# Side-chain edits at the interface of a minibinder and a NIPSNAP protein

The starting design is a 75-residue minibinder that lays two helices across the β-strands of its target, a NIPSNAP protein from Micromonosporaceae. All structures and binding effects described here are computational predictions, not experimental measurements.

Target sequence: MIAEFRTYRCAAADLDRLAARLHAAAVPVLTDLGAEVLGPWNRIRPEGGELRYVVHWRDAAHQEQGWLEFARDRRWIEARRSPIAITIDRDVWSV

Starting binder sequence: SERERELRELLEFAAEVLKAIERSGKNSKLFRFYFKIFSKDFDDFSEDMSEEEKKSENGKKLEFLLKKFKKKLKQ

The two are predicted to dock like this:
């Protein structure tokens, strides 16, 4: 199993909209692709908004194909028509 | 308050993680992964916790969940 820890950083003013996008679009799409999503945990830091969550994948092939299909899913494409500037950190473990 | 919101969200995340670990059947690598996440978050949050926050219902829940994580780490 692959555990993928993701940290999104954005402007503090964008955090609520980013969290809503995750809940409304990203989580349903990832779940339909057979992944399990834990979180998110949201907080405001001095440097801005922080959103963190974990994705469980069956294996590395599922992870790779899952992100490719996620990027093409109509629900995610529609959600990101209102862009949010983010940076993403990932910590990926084979567990 | 913002601190109350942060504590509540941390508790929800911790509860989800414990359920996932139980479903995994004591997967030690998965547990170590999540312990790393929670140790850092708990330490960051608790650095400035007041005695009032520590004695609050949600503060006590966080301490209880952390104890459960530490106990499972020893197994």
């Amino acid at each position: 199993m692959i555990a993928e820890f993701r940290t999104y950083r954005c402007a503090a003013a964008d955090l609520d909209r980013l969290a809503a996008r995750l809940h409304a679009a990203a989580v349903p799409v990832l779940t339909d692709l057979g992944a399990e999503v834990l979180g998110p945990w949201n907080r405001i830091r001095p440097e801005g908004g922080e959103l963190r969550y974990v994705v469980h994948w069956r294996d590395a092939a599922h992870q790779e194909q899952g992100w490719l299909e996620f990027a093409r899913d109509r629900r995610w494409i529609e959600a990101r028509r209102s862009p949010i500037a983010i940076t993403i950190d990932r910590d990926v473990w084979s567990v | 308050s913002e601190r109350e919101r942060e504590l509540r969200e941390l508790l929800e995340f911790a509860a989800e993680v414990l359920k996932a670990i139980e479903r995994s059947g004591k997967n030690s690598k998965l547990f170590r992964f999540y312990f790393k996440i929670f140790s850092k978050d708990f330490d960051d949050f608790s650095e400035d916790m007041s005695e009032e926050e520590k004695k609050s219902e949600n503060g006590k829940k966080l301490e209880f969940l952390l104890k459960k994580f530490k106990k499972k780490l020893k197994q």

On binder helix 1, Phe13 rests on target Trp41, Glu16 hydrogen-bonds to the backbone of target Gly39, and Arg23 pairs with target Glu36. On helix 2, Phe33 lies against target Ala3, Phe5, Val54 and Trp93, while Tyr34 meets target Leu38 and Val54 and hydrogen-bonds to target His56. Binder Lys29, Leu30 and Ile37 extend the packing, and Lys36 and Asp41 form salt bridges with target Asp91 and Arg52, respectively.

Each variant is made by editing the current lead, the best binder so far, and is compared with it.

## Phe13 to Asn and Phe33 to Ser

With Phe13 to Asn and Phe33 to Ser, predicted binding drops sharply, and no reliable pose emerges. Small polar groups replace the rings that cover target Trp41 and the patch around target Phe5. Lost hydrophobic burial is the likely cause, although the two effects cannot be separated.

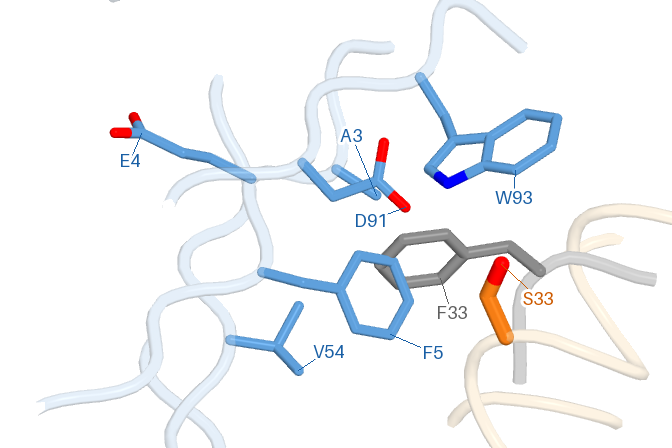
Phe33 to Ser near target Phe5, Val54 and Trp93, with the old side chain gray, the new one orange and target residues blue. Here and below, any dashes link polar atoms that lie close in one sampled model; the text counts only contacts that most of the models share.

## Asn27 to Val and Phe33 to Trp

For Asn27 to Val with Phe33 to Trp, modelled binding deteriorates greatly relative to the current lead. The binder cannot be placed with confidence. Its loop residue Asn27 only grazes target Val95, so suspicion falls on position 33, where an indole may be too large for the space that phenylalanine fills.

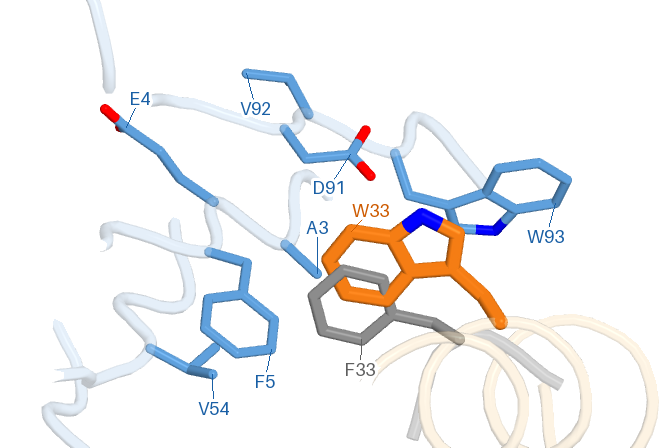
Phe33 to Trp among target Ala3, Phe5, Val54 and Trp93.

## Glu6 to Ile, Lys29 to Leu, Tyr34 to Ser and Asp44 to Tyr

After Glu6 to Ile, Lys29 to Leu, Tyr34 to Ser and Asp44 to Tyr, computed binding is far poorer, with no dependable pose. Serine is probably too short to reach target Leu38, Val54 and His56 as tyrosine does, but the loss of three charged side chains may also contribute.

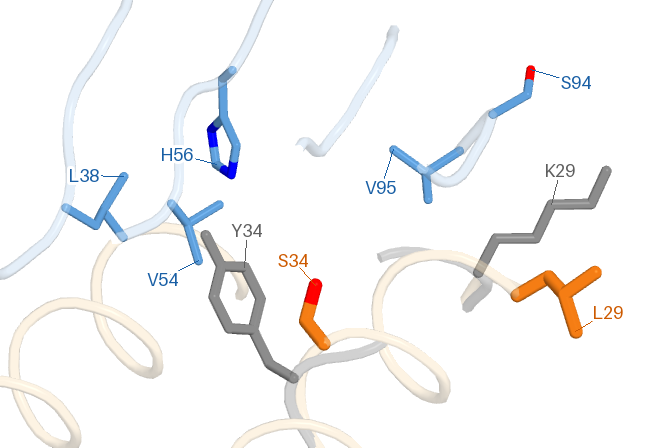
Lys29 to Leu and Tyr34 to Ser, overlaid on the earlier design's pose, near target Leu38, His56 and Val95.

## Glu2 to Asp, Arg5 to Asn, Asn27 to Ile and Phe33 to Val

Introducing Glu2 to Asp, Arg5 to Asn, Asn27 to Ile and Phe33 to Val should make binding much weaker. The arrangement of the complex becomes uncertain. Of the replaced residues only Phe33 is substantially engaged, and valine, though hydrophobic, plausibly cannot cover the same surface.

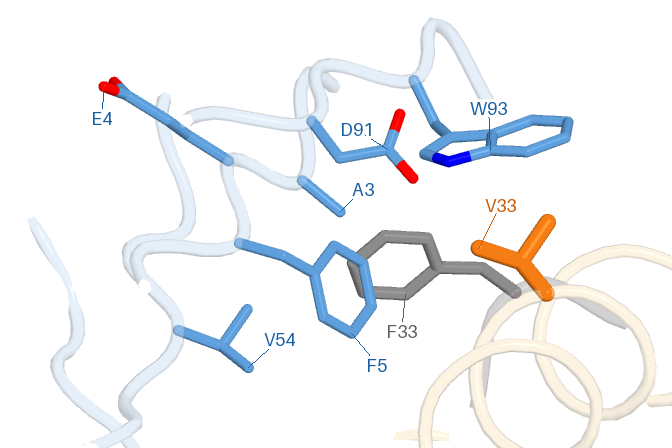
Phe33 to Val beside target Ala3, Phe5, Val54 and Trp93.

## Phe13 to Ile, Glu16 to Ala, Leu30 to Arg and Lys36 to Leu

The combination of Phe13 to Ile, Glu16 to Ala, Leu30 to Arg and Lys36 to Leu is predicted to be strongly unfavorable. It removes the ring on target Trp41 and the polar partners of target Gly39 and Asp91, and puts a charge where leucine meets the nonpolar target Met1 and Val95. Without a trustworthy pose, any of these could be responsible.

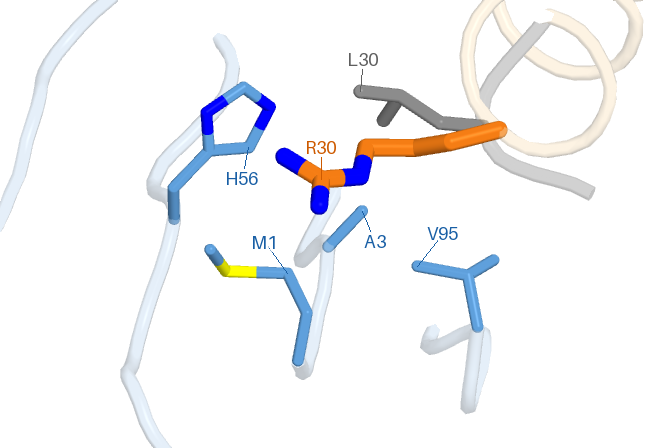
Leu30 to Arg near target Met1, Ala3, His56 and Val95.

## Leu10 to Phe, Glu16 to Gln, Tyr34 to Phe and Phe38 to Leu

With Leu10 to Phe, Glu16 to Gln, Tyr34 to Phe and Phe38 to Leu, predicted binding falls steeply, and the binder finds no settled position. The edits look conservative, yet one deletes the hydroxyl that bonds to target His56. Binder Leu10 and Phe38 have no consistent target contact, so their replacement could also act through helix packing.

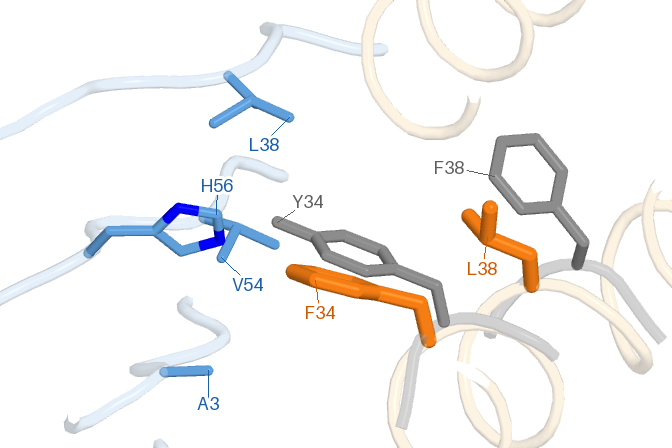
Tyr34 to Phe and Phe38 to Leu, overlaid on the earlier design's pose, near target Leu38, Val54 and His56.

## Glu9 to Gln, Leu10 to Phe, Glu16 to Gln and Ser24 to Asn

For Glu9 to Gln, Leu10 to Phe, Glu16 to Gln and Ser24 to Asn, modelled binding improves greatly. Positions 9 and 10, previously marginal or unengaged, now both press on target Trp41, and Gln9 hydrogen-bonds to the backbone of target Asn42. Gln16 keeps the bond to target Gly39, adds one to the backbone of target Val37 and lies against target Leu38. Asn24 merely brushes target Met1.

Unlike carboxylates, amides both donate and accept hydrogen bonds, which probably suits this exposed backbone. Binder Ile37 and Asp41 also gain contact with target Trp41. No single edit can be credited, and all four pass into the current lead.

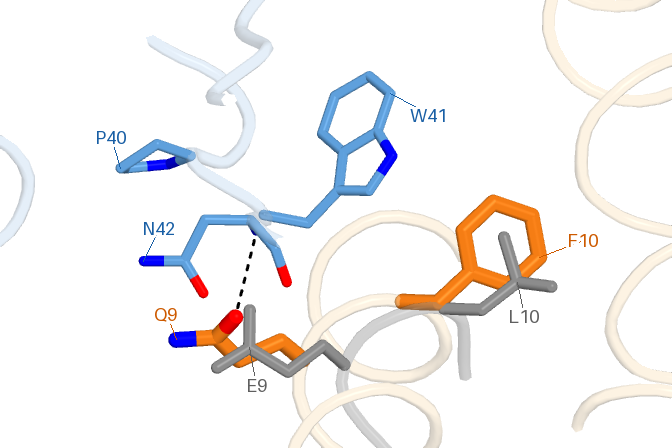
Glu9 to Gln and Leu10 to Phe beside target Pro40, Trp41 and Asn42.

## Glu6 to Asp, Phe13 to Gly, Tyr34 to Glu and Asp41 to Asn

After Glu6 to Asp, Phe13 to Gly, Tyr34 to Glu and Asp41 to Asn, computed binding deteriorates severely, leaving no credible pose. Glycine removes a ring spanning target Leu38, Gly39, Trp41 and Val54 and may loosen the helix. Glu34 would also bring a charge to a largely nonpolar surface.

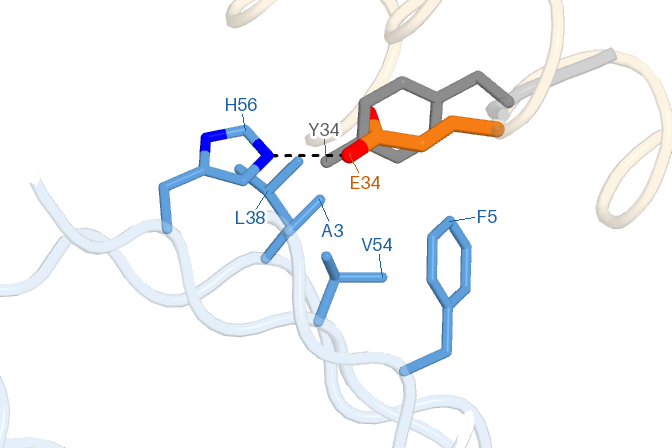
Tyr34 to Glu near target Leu38, Val54 and His56.

## Tyr34 to Phe

Introducing Tyr34 to Phe alone should make binding much weaker. The ring still meets target Leu38, Val54 and His56, but its hydrogen bond to that histidine is gone, and binder Arg32 and Ile37 lose packing on target Trp93 and Trp41, respectively. Since only a hydroxyl is removed, the bond appears important, which may also explain the earlier variant containing this edit.

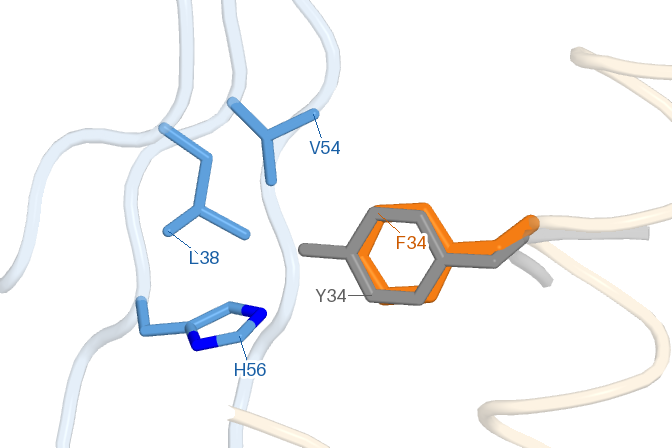
Tyr34 to Phe against target Leu38, Val54 and His56.

## Glu2 to Arg and Tyr34 to His

The pairing of Glu2 to Arg and Tyr34 to His is predicted to be favorable. Whereas Glu2 has no regular partner, Arg2 forms a salt bridge with target Asp16 and lies along target Ile44. His34 retains the hydrogen bond to target His56, consistent with a need for a polar ring, and gives up target Leu38, which binder Val17 now contacts. Both edits join the current lead, their separate contributions unknown.

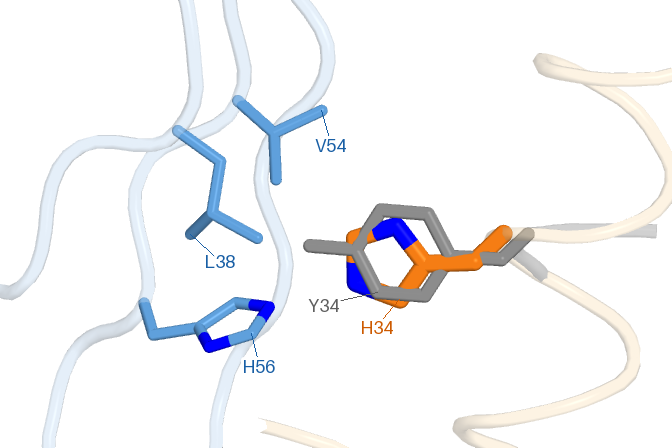
Tyr34 to His against target Leu38, Val54 and His56.

## Asn27 to Arg

With Asn27 to Arg, predicted binding drops. Arginine turns a glancing contact with target Val95 into a backbone hydrogen bond, but binder Lys36 loses its salt bridge to target Asp91 and Lys29 its packing on target Ser94. A new hydrogen bond does not guarantee a better interface.

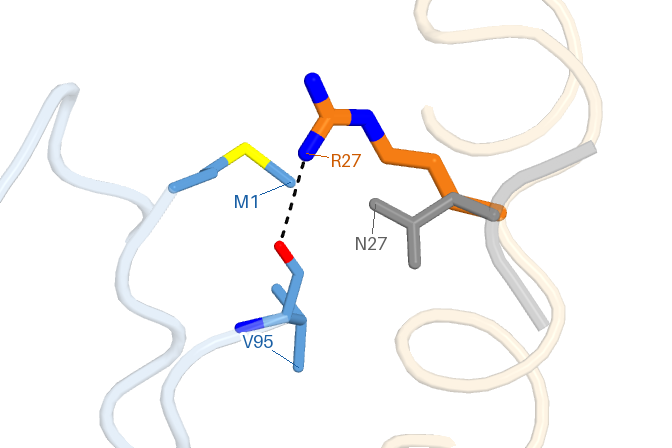
Asn27 to Arg near target Met1 and Val95.

## Phe45 to Val

For Phe45 to Val, modelled binding deteriorates relative to the current lead. The helix 2 phenylalanine lies against target Arg43, which valine scarcely reaches, so lost coverage is a plausible cause. Farther away, binder Lys29 also loses contact with target Trp93 and Ser94.

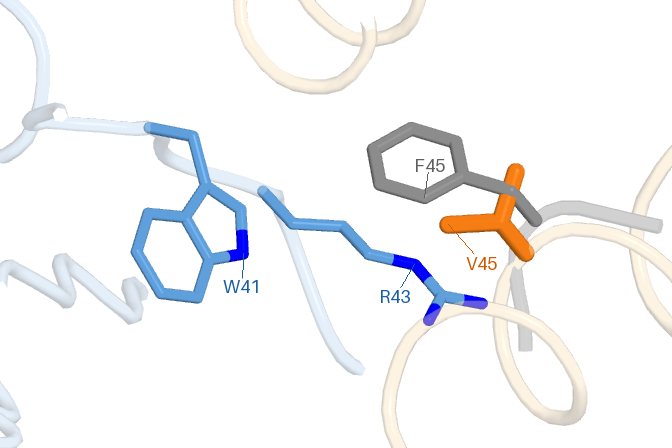
Phe45 to Val beside target Trp41 and Arg43.

## Phe13 to Tyr and Asp41 to Pro

After Phe13 to Tyr and Asp41 to Pro, computed binding remains comparable, and neither edit is kept. Tyr13 preserves the packing on target Leu38, Gly39 and Trp41, though not Val54. Pro41 forfeits the bonds to target Trp41 and Arg52, while binder Asp44 switches from target Arg45 to Arg43. Proline usually strains a helix, and the contacts do not explain this tolerance.

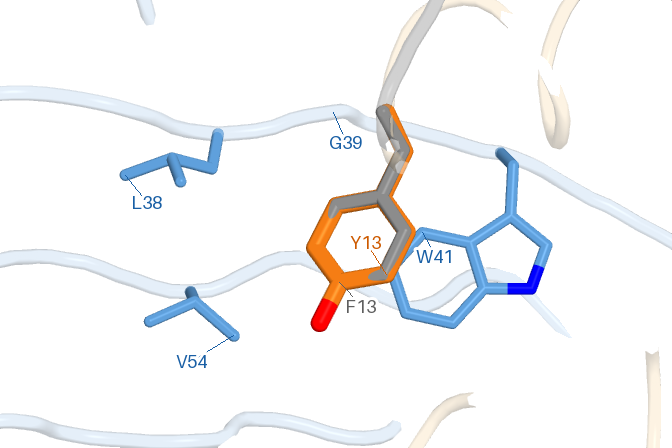
Phe13 to Tyr among target Leu38, Gly39, Trp41 and Val54.

## Arg32 to Glu

Introducing Arg32 to Glu should leave binding about the same. Glutamate rests on target Trp93, which arginine only skims, and neither forms a salt bridge with the target. Charge seems to matter little at this helix 2 position, and Arg32 stays.

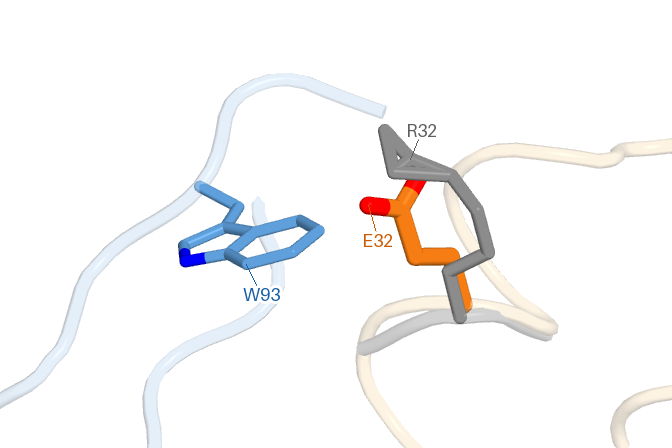
Arg32 to Glu beside target Trp93.

## Val17 to Ala

Val17 to Ala is predicted to be favorable and enters the current lead. The contacts do not account for the gain, since alanine largely withdraws from target Leu38 and binder Phe13 and Lys29 lose some packing. Alanine's greater helix propensity, or relief of crowding on helix 1, may be responsible.

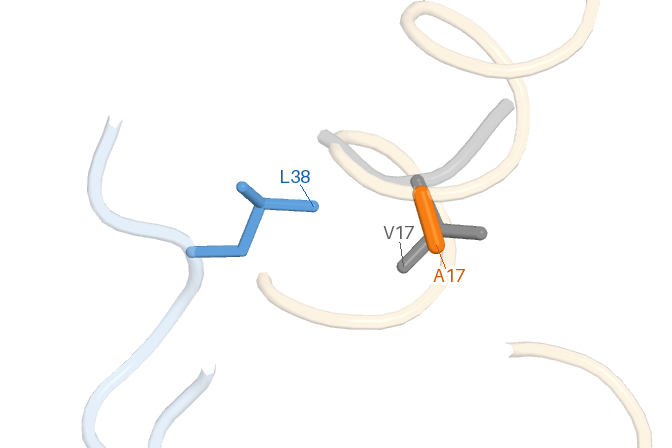
Val17 to Ala beside target Leu38.

## Asn27 to Arg and Phe45 to Met

With Asn27 to Arg and Phe45 to Met, predicted binding falls. Met45 maintains packing on target Arg43 and Arg27 again bonds to target Val95, but hydrogen bonds from binder Lys29 to target Ser94 and from binder Asp44 to target Arg43 disappear. Because Arg27 is unfavorable alone, methionine cannot be singled out.

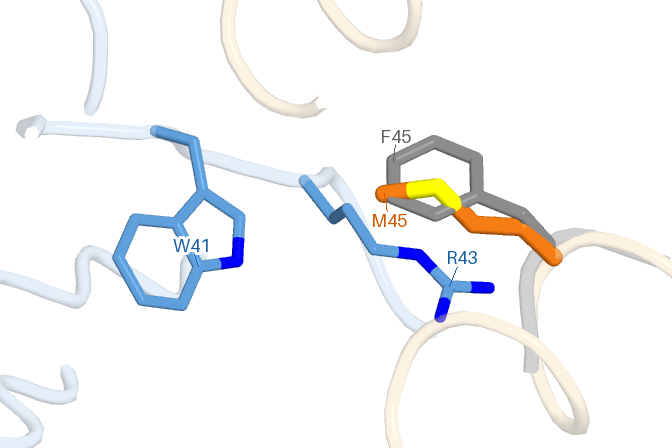
Phe45 to Met beside target Trp41 and Arg43.

## Asn27 to Arg and Met49 to Phe

For Asn27 to Arg with Met49 to Phe, modelled binding deteriorates. Arg27 reaches target Met1 and the backbone of target Val95, while loop position 49 has no lasting target contact with either side chain. The contacts offer no explanation, but the repeated decline points to Arg27.

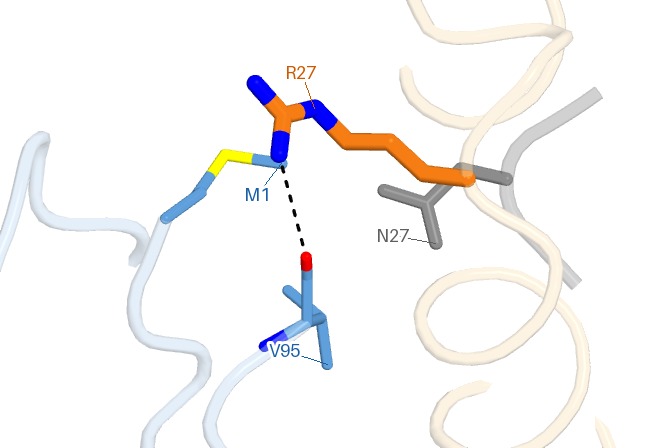
Asn27 to Arg with target Met1 and Val95.

## Arg32 to Lys and Asp41 to Thr

After Arg32 to Lys and Asp41 to Thr, computed binding remains comparable, and the current lead stands. Lys32 settles on target Trp93, whereas Thr41 loses aspartate's bonds to target Trp41 and Arg52. Those bonds may be dispensable, or offset by new contacts from binder Gln9 to the backbone of target Asn42 and from Phe13 to target Gly39.

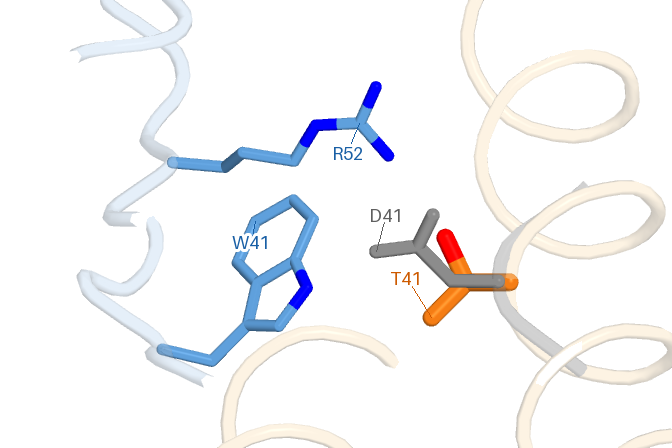
Asp41 to Thr near target Trp41 and Arg52.

## The resulting design and what the target favors

The best design carries Glu2 to Arg, Glu9 to Gln, Leu10 to Phe, Glu16 to Gln, Val17 to Ala, Ser24 to Asn and Tyr34 to His. It is predicted to bind far better than the starting design, with a confidently modelled interface.

Final binder sequence: SRRERELRQFLEFAAQALKAIERNGKNSKLFRFHFKIFSKDFDDFSEDMSEEEKKSENGKKLEFLLKKFKKKLKQ

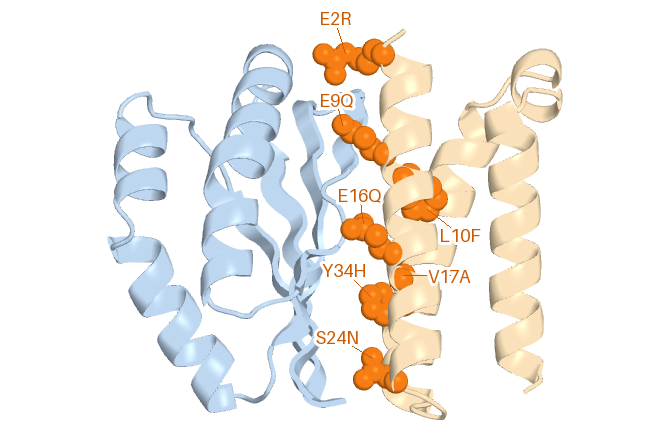
The final complex, with the target pale blue, the binder pale orange and side chains that differ from the start as orange spheres.

The predictions favor an aromatic core over the target's strands: binder Phe10 and Phe13 on target Trp41, and Phe33 among target Phe5, Val54 and Trp93, flanked by binder Leu30 and Ile37. The clearest preference is at binder position 34, for a ring that can hydrogen-bond to target His56, either histidine or tyrosine. Around this core, the predictions favor a small residue at binder position 17 and a large one at 45, against target Arg43. On the evidence of combined edits, they also favor binder Gln9 and Gln16 along the target backbone and Arg2 opposite target Asp16.

Binder positions 32 and 41 appear tolerant, and position 13 seems to accept tyrosine. The predictions argue against Phe34, Arg27 and Val45 in the binder and, less directly because other edits always accompany them, against replacing Phe33 or removing the ring at position 13.